# Edits to a minibinder against mycobacterial SecD

The target is the putative protein export protein SecD from Mycobacterium.

Target sequence: MSATAIARLTSAILLGALSCGCHTTQHPAAPTPSSATTSTTPSVAPAPRIAPLPVRPVEKSQPTSPDKCPAVDPVAPAPPANVLVTCDLARTTRYTLGPETTRLELTRVDAPKPLTSDFYQVILTMDPASATAWAAFTAAHPHAHIAFVRDDLVLEAPMIENQVTSGQIALTTQTAQAAAQLAQLAGRPA

Starting binder sequence: QKEEDRFLKKQALKNLKYKQKQMREWMRALDDDDDDDKEYRKKRFKKMRKQIKEALKKLFNKEQQQ

Computed backbone of the complex, before any changes:
């Protein structure tokens, strides 16, 4: 029911799309709800599921060097309710992170793409429920400093500047190698 | 052009500006640090600050050109 304001726009656009879709999108088949048991199967799918991505608030950050980073145990990450002190992937910044505020379900992590000669962008795409929750979170917490965490390491820790409604998060890091590492860890299969 | 790409680039621009501010604060505190890896961090901060400044210039120029 939301998106009412867009409902009129959607109607106009729908008219255009309807000329193409009237052919039945409802057709996909056996839609008759496989509700029951949940479709198990669907799918099938195939796209492997990505492990949910923890988000924690940054309570403190300070520069560091690699030998001053706490050891991490990837098979036993810190409990969500605990404070976590850890470093980013490059081991140049040490963070004190509060308890997890949420975990994001990602549907895709794009390959790194150059943003400038020294910086790369990695785009994370969330499923619809996470996108809705993230839009609400970012609207409620302007200027929050948050960290995306995997295996108790910080992948990146941006500041929220505006509400994010696109369902996508753009992370930035410097080298192509670090961006590839970030993308691999963010997209780790469940 | 795609508005989505513009939005994502703007997000990256703001994040780089935040990192630039962070680097200035950490550089100012550097002289009070007697840590034995002070020179390593100093070299790294100078390099990163220069790279961020250049990236901001490029992104800002692209934004003005639309």
């Amino acid at each position: 029911m939301s998106a009412t304001a867009i409902a009129r726009l959607t109607s106009a656009i729908l008219l255009g799309a309807l000329s193409c879709g009237c052919h039945t999108t409802q057709h996909p088949a056996a839609p008759t709800p496989s509700s029951a048991t949940t479709s198990t199967t669907p799918s099938v799918a195939p796209a492997p599921r990505i492990a949910p991505l923890p988000v924690r608030p940054v309570e403190k950050s300070q520069p560091t060097s690699p030998d001053k980073c706490p050891a991490v145990d990837p098979v036993a990450p810190a409990p969500p309710a605990n404070v976590l002190v850890t470093c980013d992937l490059a081991r140049t910044t040490r963070y004190t992170l509060g308890p997890e505020t949420t975990r994001l379900e990602l549907t895709r992590v794009d390959a790194p793409k150059p943003l400038t000669s020294d910086f790369y962008q990695v785009i994370l795409t969330m499923d619809p429920a996470s996108a809705t929750a993230w839009a609400a979170f970012t609207a409620a917490h302007p200027h929050a400093h948050i960290a995306f965490v995997r295996d108790d390491l910080v992948l990146e820790a941006p500041m929220i500047e505006n509400q994010v409604t696109s369902g996508q998060i753009a992370l930035t890091t410097q080298t192509a190698q670090a961006a590839a590492q970030l993308a691999q860890l963010a997209g780790r299969p469940a | 052009q795609k508005e989505e790409d513009r939005f994502l680039k703007k997000q990256a621009l703001k994040n780089l500006k935040y990192k630039q501010k962070q680097m200035r604060e950490w550089m100012r505190a550097l002289d009070d640090d007697d840590d034995d890896d002070k020179e390593y961090r100093k070299k790294r901060f100078k390099k990163m600050r220069k790279q961020i400044k250049e990236a901001l210039k490029k992104l800002f120029n692209k934004e003005q050109q639309q």

All structures and effects on binding described here are computed predictions, presumably reasonable but not measured.

## Y18F

With Y18F, the design ranks better than the start and becomes the template for further edits. In the binder's first helix, tyrosine lies against target H145 and M159 and hydrogen-bonds to H145. Phenylalanine gives up that bond, keeps the packing and adds target P158, which suggests that this partly nonpolar patch prefers a ring without a hydroxyl.

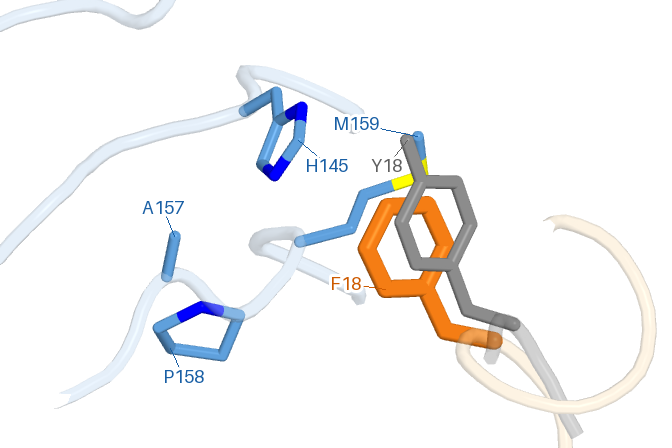
Y18F, with the old side chain in gray, the new one in orange and target H145, P158 and M159 in blue. These views use one predicted model apiece and draw its polar contacts as dashes; the description keeps to bonds found in a majority of the models.

## Q22N/I52R

Q22N/I52R ranks far worse and is discarded. Binder Q22 only grazes target S61 and H145, while I52, in the second helix, rests on target F119. The edited binder cannot be placed reliably. A charge at a hydrophobic contact is a plausible cause, although neither edit is tested alone.

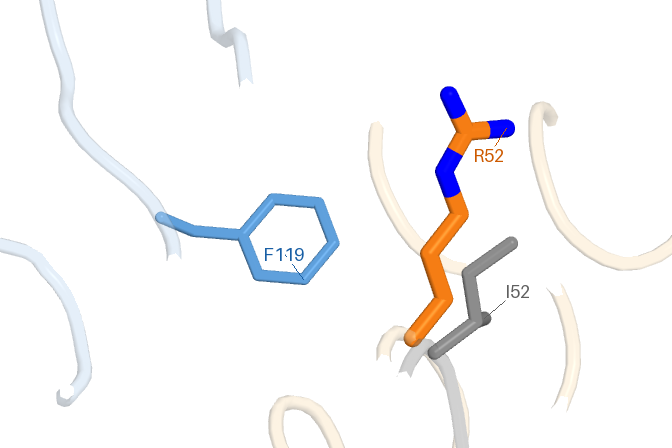
I52R beside target F119.

## D36E

D36E leaves the ranking about level, and the template stands. Neither acid makes a lasting target contact from this position in the binder's loop, so the extra length probably matters little.

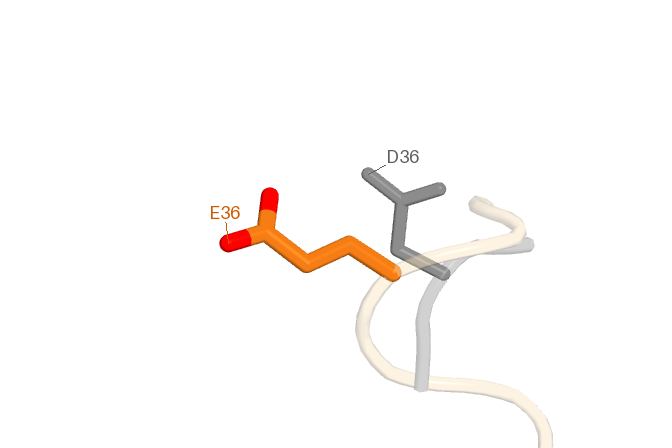
D36E, with no target residue near enough to draw.

## W26N

The W26N design ranks worse and is dropped. Tryptophan in the first helix spreads across target S61, Q62, P63 and T93, whereas asparagine reaches only P63. Binder R44 also loses its hydrogen bond to the backbone of target T64. A small polar group apparently cannot replace the broad ring.

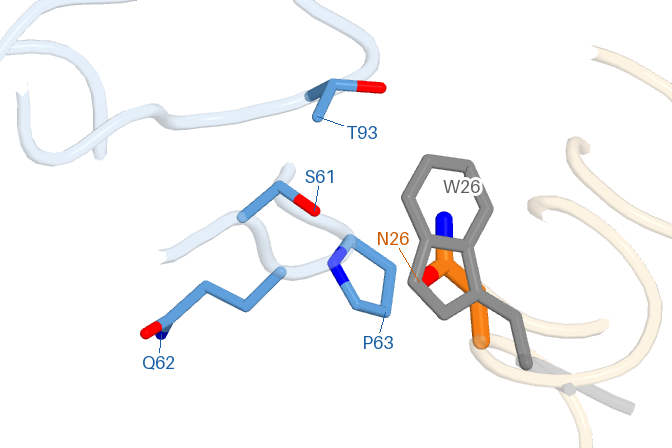
W26N with target S61, Q62, P63 and T93.

## K19T/Q51N

K19T/Q51N ranks far worse, leaving the template unchanged. In the first helix, K19 forms a salt bridge with target E156; in the second, Q51 touches target D118 and hydrogen-bonds to target Q174. The shorter replacements may not reach these partners, but no dependable pose emerges to show which loss matters.

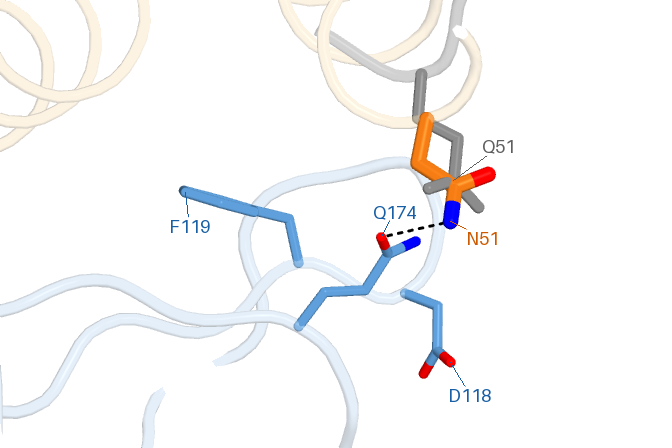
Q51N with target D118, F119 and Q174.

## F7L/I52M

With F7L/I52M, the design ranks worse and is set aside. Binder F7, early in the first helix, lies against target S166, and binder I52 against target F119. Neither replacement holds a steady contact, and the binder shifts position. Hydrophobicity alone seems insufficient at one or both sites.

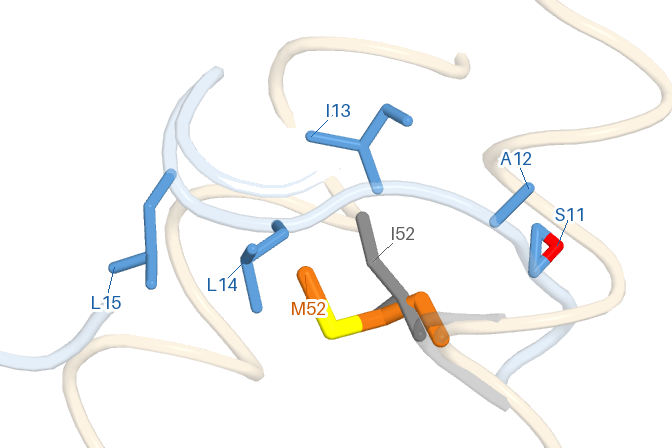
I52M, with the old binder overlaid on the new pose, near target S11 through L15.

## L16R/F18G

L16R/F18G ranks far worse and is not kept. In the template, L16 meets target F119, and F18 covers target H145, P158 and M159; the edited complex is too uncertain to interpret. Arginine brings charge to a nonpolar contact, while glycine removes a ring and tends to destabilize helices. Either could be responsible.

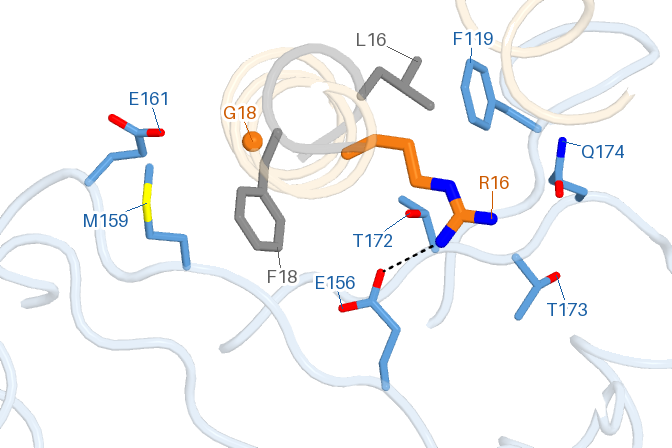
L16R/F18G with target residues including F119, E156 and M159.

## F7E/E54K

The F7E/E54K design ranks better and takes over as the template. Binder position 7 loses its contact with target S166 and finds no steady partner in this model. In the second helix, E54 sits near the like-charged target D118, whereas lysine lightly brushes target S117 and D118. Relief of repulsion is a reasonable explanation, though the edits are not separated and binder L8 and Q11 also gain contacts with target Q168.

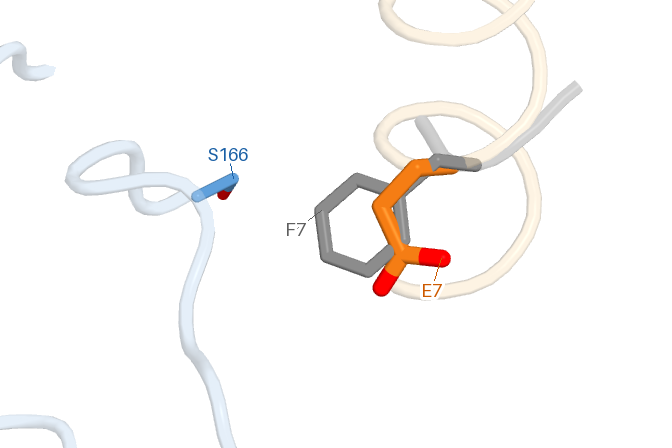
F7E beside target S166.

## F18Y/F45W

F18Y/F45W ranks worse, so both phenylalanines stay. Tyrosine restores the hydrogen bond to target H145, and tryptophan in the second helix contacts target P63 just as F45 does. These contacts do not explain the decline, although it agrees with the earlier preference for F18.

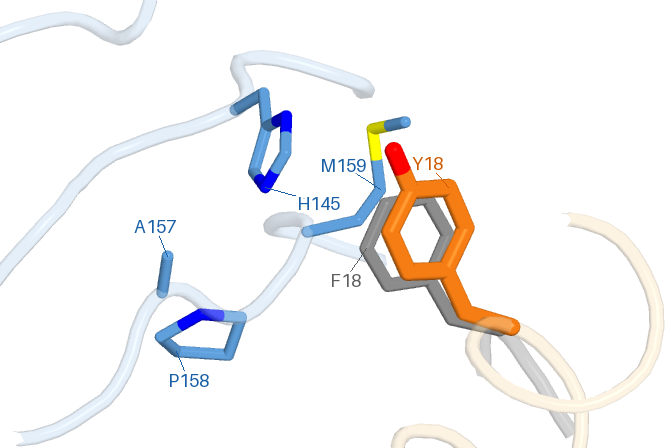
F18Y with target H145, P158 and M159.

## K14N/N15H

K14N/N15H ranks better, and both edits enter the template. At binder position 14, asparagine preserves lysine's contact with target E161 and hydrogen bond to target N162. At position 15, histidine retains the bond to target E156 and contact with P158, while adding packing against target E156 and T172 and a bond to the T172 backbone. Its polar ring may fill this site more fully, although it is not tested alone. Earlier in the same helix, binder E7 now engages target V164 and T165.

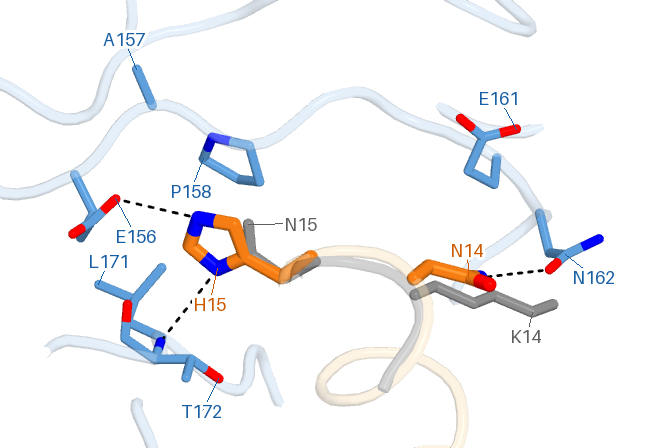
K14N/N15H with target E156, P158, E161, N162 and T172.

## E7L/L59S

The E7L/L59S design ranks far worse and is discarded. Template E7 lies along the target loop from V164 to S166, hydrogen-bonding to the backbones and side chains of T165 and S166. Leucine cannot make those bonds and loses contact. In the second helix, L59 rests on target L115 and T116, while serine scarcely reaches T116. Both losses may contribute.

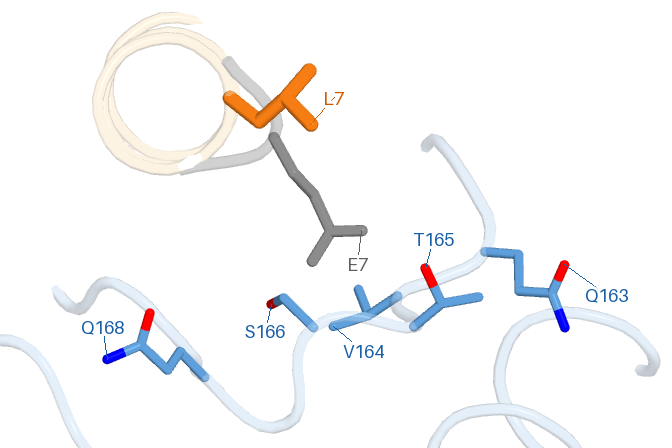
E7L with target V164, T165 and S166.

## A55V

A55V ranks worse, and alanine is retained. This second-helix residue sits against target T116 and F119. Valine adds target L115, but contacts elsewhere disappear, including binder M48 with target Q174. The branched side chain may crowd a close fit or suit the helix less well.

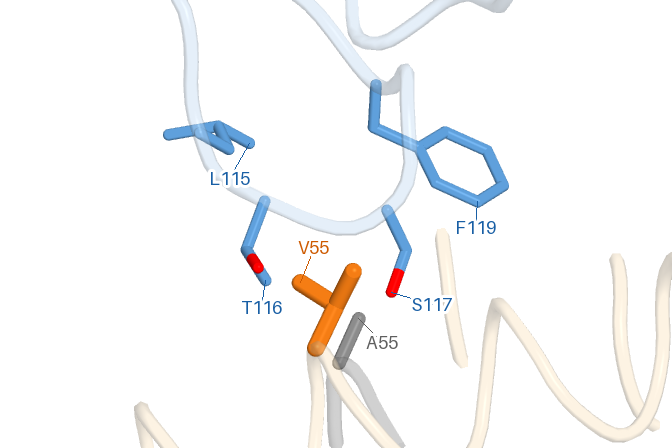
A55V with target L115, T116 and F119.

## Y40L/F45M

Y40L/F45M ranks about the same and is not carried forward. In the second helix, leucine loses tyrosine's contact with target S65, while methionine preserves phenylalanine's contact with target P63. Neither aromatic ring appears essential.

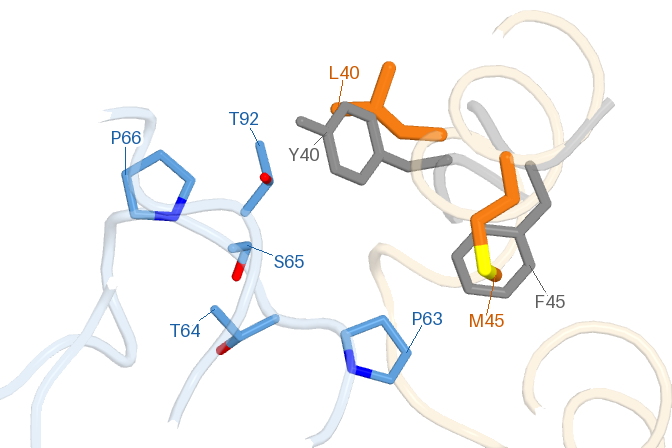
Y40L/F45M with target P63 through P66 and T92.

## E7M/R44S

With E7M/R44S, the design ranks worse, and the template holds. Methionine gives up the glutamate's hydrogen bonds to target T165 and S166. Serine, in the second helix, loses the arginine's bonds to the backbones of target T64 and T92. Neither stays in contact with the target, so the cost could arise at either site.

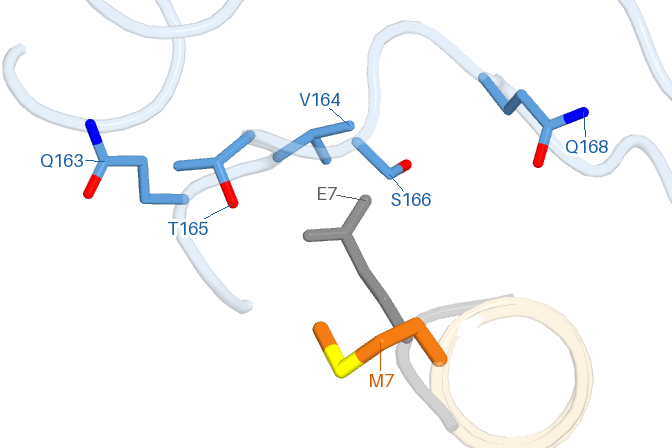
E7M with target V164, T165 and S166.

## R41M

R41M makes little difference to the ranking and is not adopted. Both side chains reach target P63 from the second helix, and methionine adds target T64. Binder R44 gains bonds to the target backbone while binder Q22 loses its bond to target S61, changes that may offset one another.

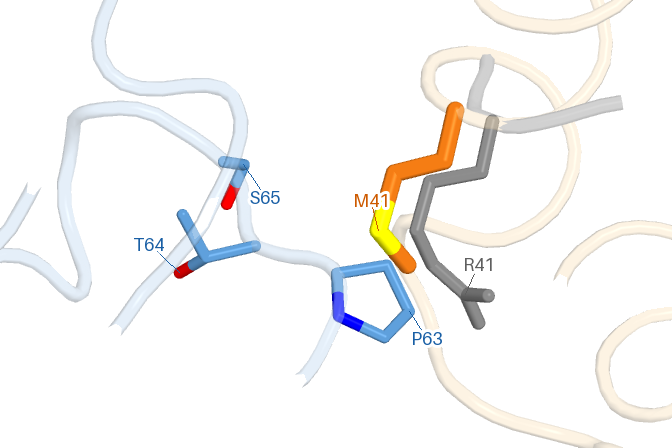
R41M with target P63, T64 and S65.

## F7E/K14N/N15H/Y18F/E54K

The best design overall carries F7E/K14N/N15H/Y18F/E54K. It ranks far better than the start, and its interface is predicted with confidence.

Final binder sequence: QKEEDRELKKQALNHLKFKQKQMREWMRALDDDDDDDKEYRKKRFKKMRKQIKKALKKLFNKEQQQ

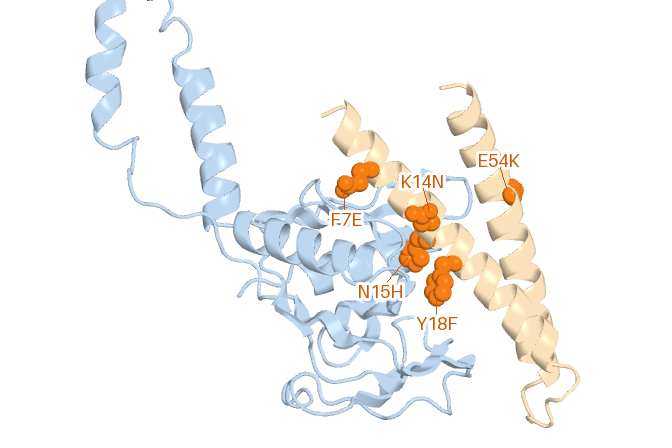
The final complex, with the target in pale blue, the binder in pale orange and side chains that differ from the start as orange spheres.

Along the binder's first helix, the predictions favor hydrogen-bonding side chains at E7, facing target T165 and S166, and at H15, between target E156 and T172, although both come from paired edits. Single edits support a ring without a hydroxyl at binder F18, against target H145 and M159, and a broad aromatic at binder W26, over target S61 to P63.

Around target L115 to F119, the favored binder presents aliphatic L16, I52 and L59 with a small A55. It also carries a positive K54, which forms a salt bridge with target D118 in the final model. The long polar side chains of binder K19, R44 and Q51 appear worth keeping. Apart from A55, these preferences also rest on paired edits.

Binder positions 36, 40, 41 and 45 tolerate some change. The predictions disfavor designs that put charge against target F119, leave an acid beside target D118, enlarge binder A55 or shorten the side chains that reach for polar partners across the interface.